The target is ribosome-binding factor A from Spirochaetota.

Target sequence: MDQKRLKRLEELLKEEIASLIASGEVRDPRVNTFVSVTRVEPSRDGSTAKVWVSCLSEEEGAAALAAQGLNSAAGFIQSQIGRRVRLRLTPVLRFLEDRGIREGFEMTEKIKEILKE

Starting minibinder sequence: SKGERRMSKFLYDLSIKIENVGLVVRSEARRKGLSKEEARRLLRKMLKELAEYAEKELPKVIKKIKNQ

Folding the sequences together gives this model.
């Protein structure tokens, strides 16, 4: 798959996954409608895709739990994407917690606890 | 500061969710053939729901800042 087609697949997956989450169609208690898709990375041949998620919540582990719930529903999500859009191959999805800014804050907090700042 | 980093995380997540609202509206408009006005109404509705949710979450952020 060329670079232009991969970028379009990335955008389409991001849109459709965000829509499925927001509509409440993912009926796992670890996934609420304020879970967000931050990044999608399809494989070169489009057979798989990594999907990073974040959560607008101060509950500890909310994004990690959301990723777990989305992974449990990954087959359902893949099936729904295949029904909504016509793709030659609908990718197998793997959901990951977005640990960017959050990971930085948590590492700083742990260091302070160890050092008793 | 610790409080600045915690507030920055909240604002980052909020900005990402705002972007996601746009993604949802684009998907719904395509799937349902929404008019420009229907898409705008959906966007307004979703942003209102997000604002209400963020207002509920902000006090929790402030509380954690005070407890650090």
């Amino acid at each position: 798959m060329d670079q232009k087609r991969l970028k379009r697949l990335e955008e389409l997956l991001k849109e459709e996954i965000a829509s499925l989450i927001a509509s409440g169609e993912v009926r796992d208690p670890r996934v609420n409608t304020f879970v967000s898709v931050t990044r999608v990375e399809p494989s070169r041949d489009g057979s798989t895709a990594k999907v990073w998620v974040s959560c607008l919540s101060e509950e500890e582990g909310a994004a990690a739990l959301a990723a777990q719930g989305l992974n449990s529903a990954a087959g359902f999500i893949q099936s729904q994407i295949g029904r909504r859009v016509r793709l030659r191959l609908t990718p197998v999805l793997r959901f990951l917690e977005d640990r960017g800014i959050r990971e930085g804050f948590e590492m700083t907090e742990k260091i302070k606890e160890i050092l008793k700042e | 500061s610790k409080g600045e980093r915690r507030m920055s995380k909240f604002l980052y997540d909020l900005s990402i969710k705002i972007e996601n609202v746009g993604l949802v509206v684009r998907s719904e408009a395509r799937r349902k053939g929404l008019s420009k006005e229907e898409a705008r109404r959906l966007l307004r509705k979703m942003l209102k729901e997000l604002a209400e949710y963020a207002e509920k979450e902000l006090p929790k952020v402030i509380k954690k800042i005070k407890n650090q």

Nothing here is measured: the structures and the effects on binding are all computed predictions.

## Step 1: R5K

Arg5, in the binder's first helix, rests against the target's Phe105. The predicted effect of R5K is about neutral for binding, so the starting design remains the parent sequence. Lysine reaches the same ring, and apparently either long, basic side chain will do.

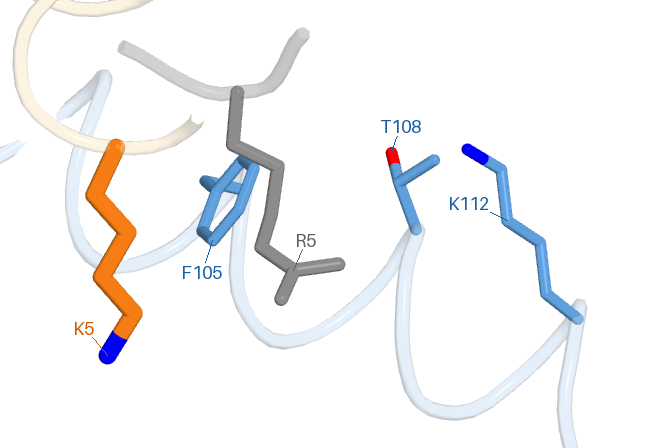
R5K near target Phe105, with the old side chain in gray, the new one in orange and target residues in blue. Each close-up shows one of several predicted models, with close polar atoms joined by dashes; the text follows the consensus of the predictions, so the two can differ.

## Step 2: Y53H

Tyr53, in the binder's second helix, lies against target Phe34 and Leu56 and hydrogen-bonds to the Leu56 backbone. With Y53H, the binder is predicted to hold the target more tightly, and this becomes the parent sequence. Histidine keeps all those interactions. The smaller ring may fit more comfortably, but the contacts alone do not explain the gain.

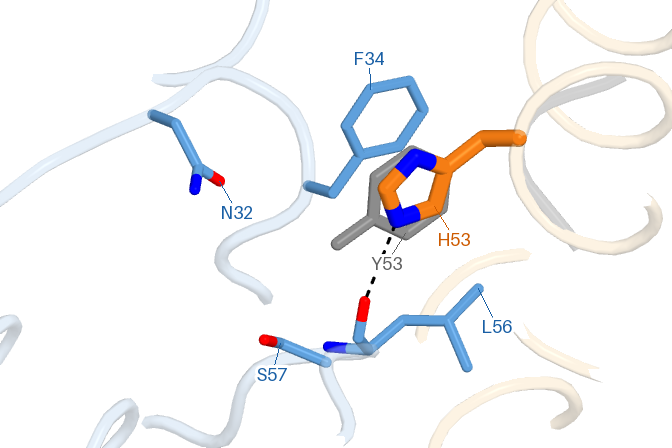
Y53H with target Phe34 and Leu56.

## Step 3: N20T

Asn20, in the binder's first helix, sits against Ser36 and Val37 of a target strand and hydrogen-bonds to the Val37 backbone. Under N20T, predicted affinity moves sharply downward, and the parent sequence stays. Threonine only grazes target Ala18 and Ser36, probably being too short to reach the backbone. Binder Arg26 also loses its salt bridge to target Glu15.

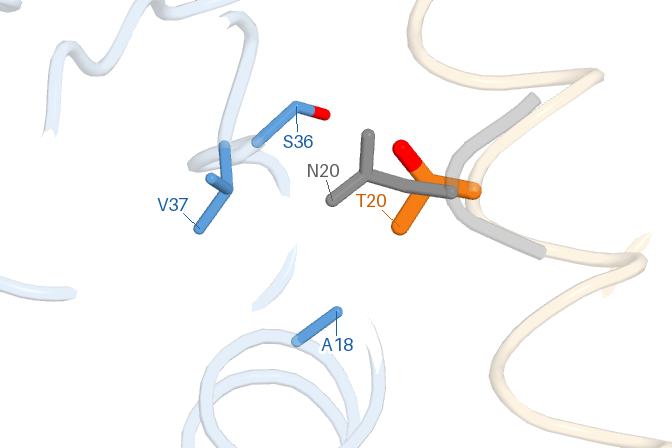
N20T beside target Ala18, Ser36 and Val37.

## Step 4: N20M and H53K

Binder Asn20 and His53 both hydrogen-bond to target backbone, at Val37 and Leu56 respectively. The computed effect of N20M with H53K is strongly unfavorable for binding, and both are dropped. Methionine contacts target Ala18, Ser36 and Val37, and lysine contacts Phe34 and Leu56, but neither keeps its hydrogen bond. Packing seems a poor substitute, though we cannot divide the loss between the mutations.

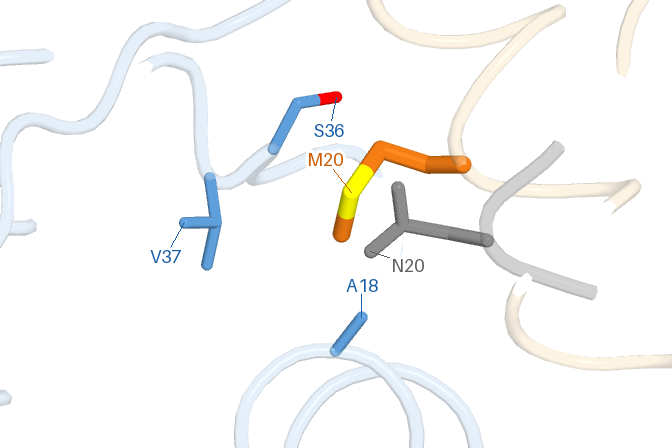
N20M with target Ala18, Ser36 and Val37.

## Step 5: R31L

Arg31, late in the binder's first helix, lies against target Arg84 despite their like charges. The R31L variant is expected to bind far more loosely and is not kept. It cannot be placed reliably on the target, so there are no new contacts to interpret. Removing an apparent repulsion does not necessarily help.

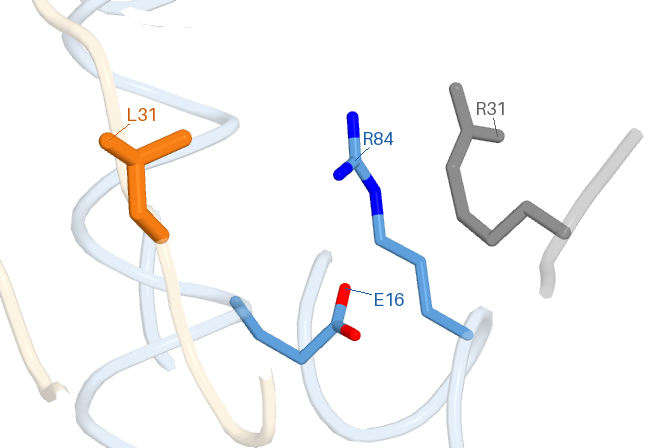
R31L laid onto the earlier design's pose, near target Glu16 and Arg84.

## Step 6: E49I and E57D

In the binder's second helix, Glu49 brushes target Phe34, while Glu57 contacts target Ser57 and hydrogen-bonds to the Glu58 backbone. Under E49I and E57D together, modelled affinity falls steeply, leaving the parent sequence in place. Ile49 still only brushes Phe34, and Asp57 loses the hydrogen bond and merely skims target Leu56 and Ser57. That looser fit may contribute, but neither mutation is tested alone.

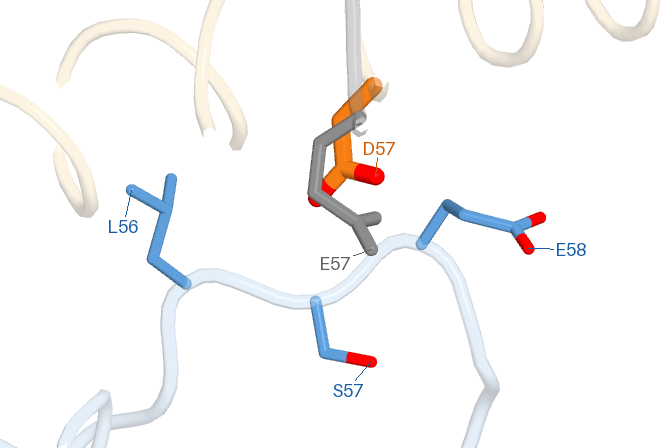
E57D beside target Leu56, Ser57 and Glu58.

## Step 7: L50P

Leu50, in the binder's second helix, leans on target Phe34. L50P is predicted to be unfavorable for binding and is set aside. Proline makes no lasting target contact, although binder Glu49 now meets Phe34, and hydrogen bonds to target Ser19 and Glu58 disappear. Lost hydrophobic contact and a disturbed helix are both plausible causes, since proline lacks the backbone NH a helix uses.

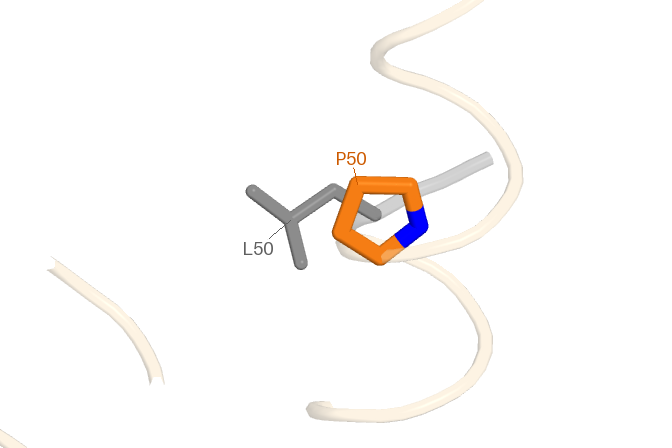
L50P with the old binder laid onto the new pose and no target residue close enough to draw.

## Step 8: K63E

Lys63, late in the binder's second helix, has no persistent contact with the target. With K63E, the binder is predicted to bind much like the parent sequence, which is retained. Glutamate also stays clear of the target, presumably why the charge reversal matters so little.

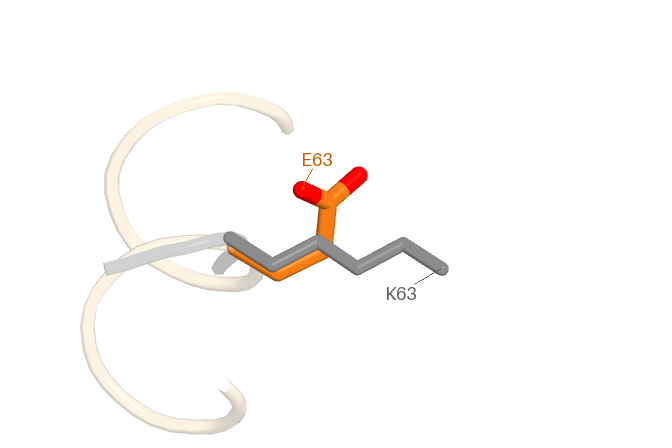
K63E, with no target residue near enough to show.

## Step 9: K9E

Lys9, in the binder's first helix, lightly touches target Cys55 and Ser57. Under K9E, computed affinity moves downward, and the mutation is dropped. Glutamate gains a salt bridge to target Arg102, so the contacts do not account for the loss. Possibly a negative charge is unwelcome near the target's acidic Glu58 to Glu60 loop.

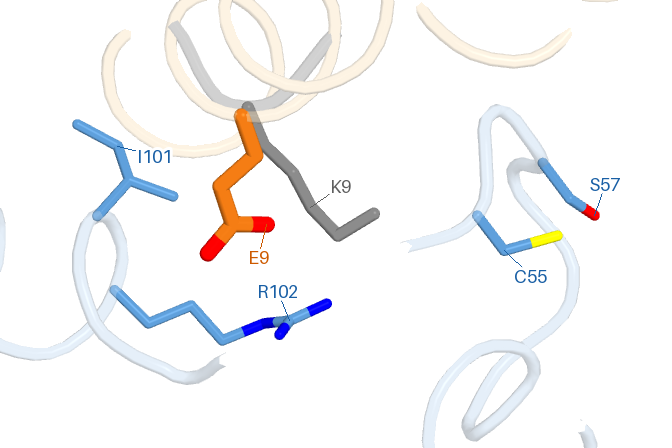
K9E among target Cys55, Ser57, Ile101 and Arg102.

## Step 10: F10E

Phe10, in the binder's first helix, presses against target Leu56. The predicted effect of F10E is strongly unfavorable for binding, and the parent sequence stands. No dependable bound arrangement emerges. Binder Leu14 and His53 also surround that leucine, and a carboxylate in this largely nonpolar cluster would probably have to shed water with little in return.

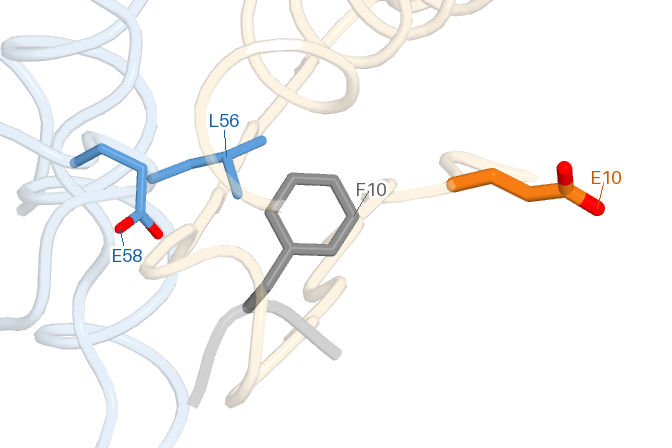
F10E laid onto the earlier design's pose, beside target Leu56 and Glu58.

## Step 11: R5Q

We return to binder Arg5 and its contact with target Phe105. The R5Q variant is expected to bind about as tightly as the parent sequence and is not adopted. Glutamine has no stable contact with the target, which suggests that this position contributes little.

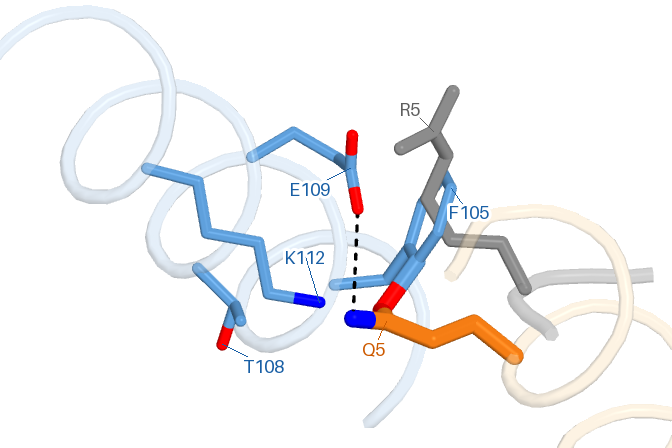
R5Q near target Phe105, Thr108, Glu109 and Lys112.

## Step 12: S27Y

Ser27, in the binder's first helix, tucks against target Glu15 and hydrogen-bonds to Glu16. Under S27Y, predicted affinity drops a long way, so serine stays. The variant has no trustworthy placement on the target. A reasonable inference is that tyrosine is too bulky where the binder and target helices approach closely.

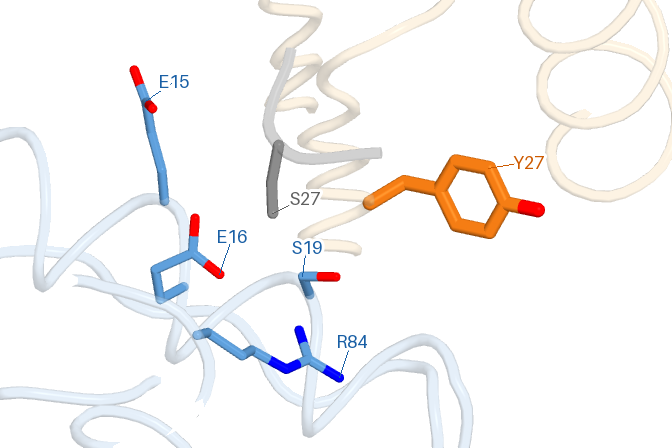
S27Y laid onto the earlier design's pose, with target Glu15, Glu16, Ser19 and Arg84.

## Step 13: V24T and E57V

Binder Val24 nestles among target Ala18, Ser19 and Ala22, while binder Glu57 touches target Ser57 and hydrogen-bonds to the Glu58 backbone. The modelled effect of V24T with E57V is favorable for binding, and both enter the parent sequence.

Thr24, similar in shape to valine, still meets Ser19 and Ala22 and adds a hydrogen bond to the Ala18 backbone. Val57 gives up glutamate's hydrogen bond but lies against both Ser57 and Glu58, while binder Lys64 loses a salt bridge to Glu58. The added hydrogen bond could help, as could less negative charge beside an acidic loop, but the credit belongs to the pair.

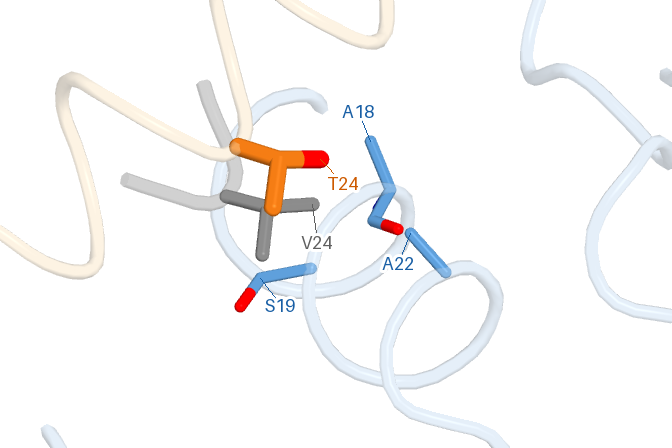
V24T against target Ala18, Ser19 and Ala22.

## Step 14: L11T

Leu11, in the binder's first helix, makes no sustained target contact. With L11T, the binder is predicted to bind far more loosely, and the mutation is discarded. The complex cannot be modelled with confidence. Leucine may support the binder's own fold, which a small, polar residue with low helix propensity would do poorly.

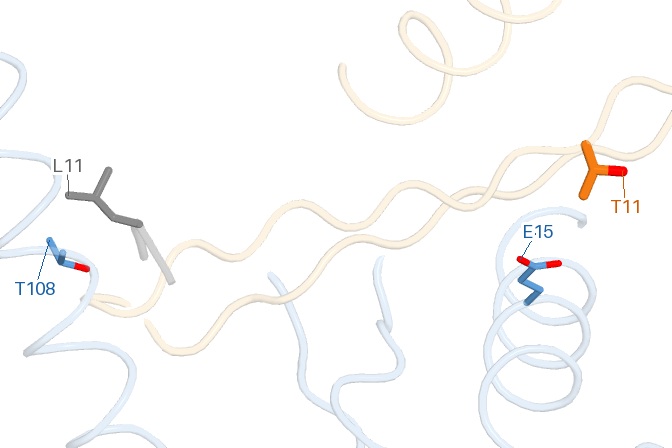
L11T laid onto the earlier design's pose, with target Glu15 and Thr108.

## Step 15: E19P

Glu19, midway along the binder's first helix, forms a salt bridge with target Lys14. Under E19P, expected affinity moves far downward, and the parent sequence is unchanged. Proline loses that contact, and new hydrogen bonds elsewhere, to target Ser54 and Glu15, do not compensate. It probably also distorts the helix right beside binder Asn20.

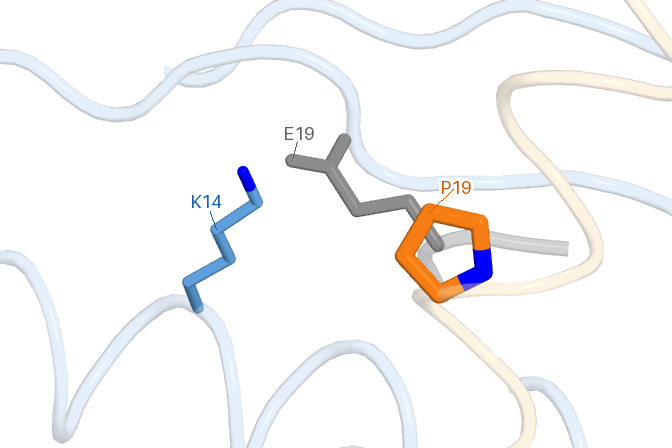
E19P opposite target Lys14.

## Step 16: K17A

Lys17, in the binder's first helix, runs along target Phe34 and hydrogen-bonds to the Thr33 backbone. The predicted effect of K17A is favorable for binding, and it joins the parent sequence. Alanine only grazes target Ser36, while binder Leu23 gains contact with target Ala18 and other contacts shift. These changes offer no clear explanation; alanine may stabilize the helix or spare the cost of partly burying a charge.

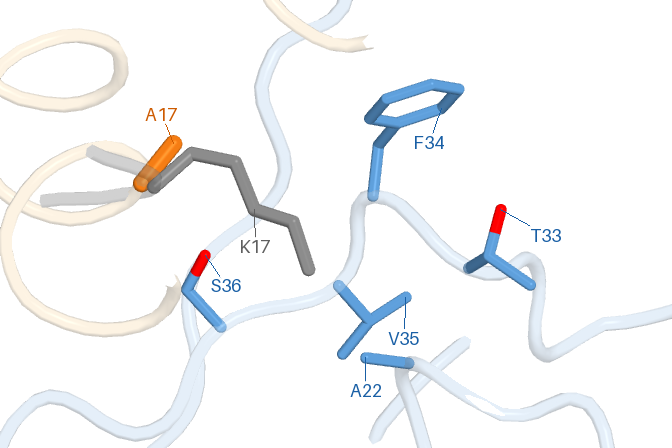
K17A near target Thr33, Phe34 and Ser36.

## Step 17: H53F

Binder His53 still contacts target Phe34 and Leu56 and hydrogen-bonds to the Leu56 backbone. The H53F variant is computed to bind more loosely, so histidine stays. Phenylalanine touches both residues but cannot make the hydrogen bond. Tyrosine and histidine both make it and lysine does not, so this position appears to favor a ring with a suitably placed polar group.

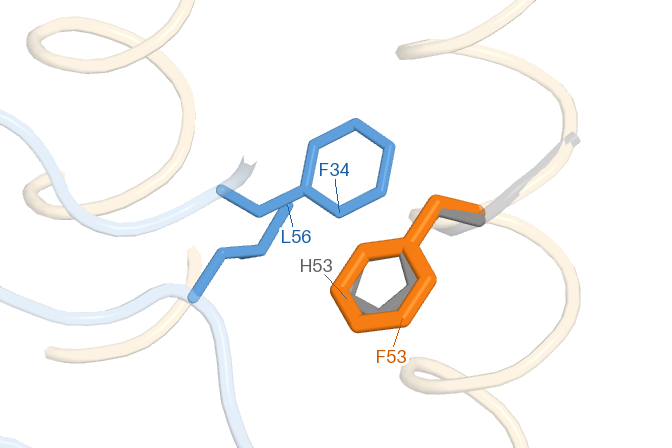
H53F beside target Phe34 and Leu56.

## Step 18: L11I

In the current parent sequence, binder Leu11 just brushes target Thr108. Under L11I, predicted affinity hardly moves, and leucine is retained. Isoleucine makes no lasting target contact. It is beta-branched like threonine yet tolerated, which suggests that hydrophobic bulk is what matters here, probably within the binder itself.

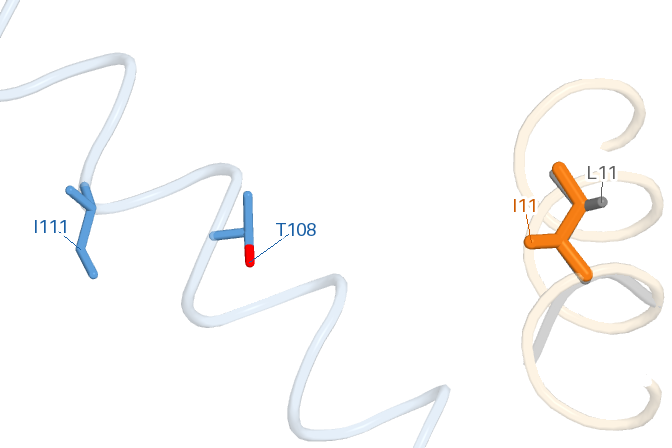
L11I near target Thr108 and Ile111.

## The final design

The best design carries K17A, V24T, Y53H and E57V, and is predicted to bind far better than the start, with a confidently modelled interface.

Final sequence: SKGERRMSKFLYDLSIAIENVGLTVRSEARRKGLSKEEARRLLRKMLKELAEHAEKVLPKVIKKIKNQ

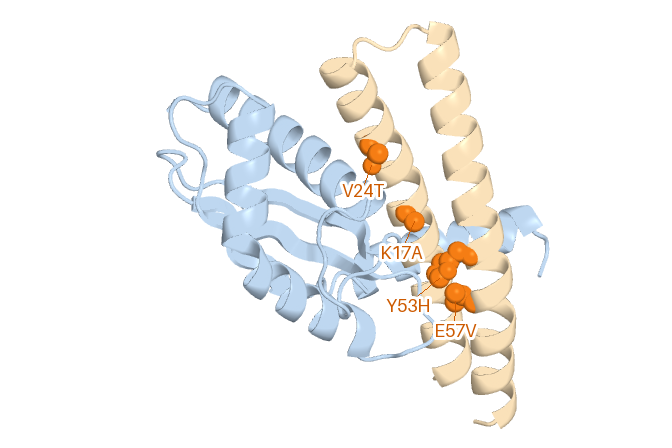
The whole final complex, with the target pale blue, the binder pale orange and side chains that differ from the start as orange spheres.

## What this target wants

The predictions favor side chains that fit closely while hydrogen-bonding to target backbone: binder Asn20 to Val37, and binder His53 to Leu56. Binder Thr24 does likewise at target Ala18, though it is favored only as a pair with Val57. The target's hydrophobic Leu56 and Phe34 call for nonpolar partners such as Phe10 and Leu50. Facing the target helix that carries Lys14, Glu15 and Glu16, the modelled binder keeps an acidic Glu19, a small Ser27, and basic Arg26 and Arg30.

Elsewhere on the binder, the predictions prefer alanine to lysine at 17, arginine to leucine at 31, and a bulky hydrophobic residue at 11, while positions 5 and 63 tolerate the changes tried. They argue against proline within either helix, glutamate at 9 or 10, a large ring at 27, and any replacement at 20 or 53 that gives up the backbone hydrogen bond.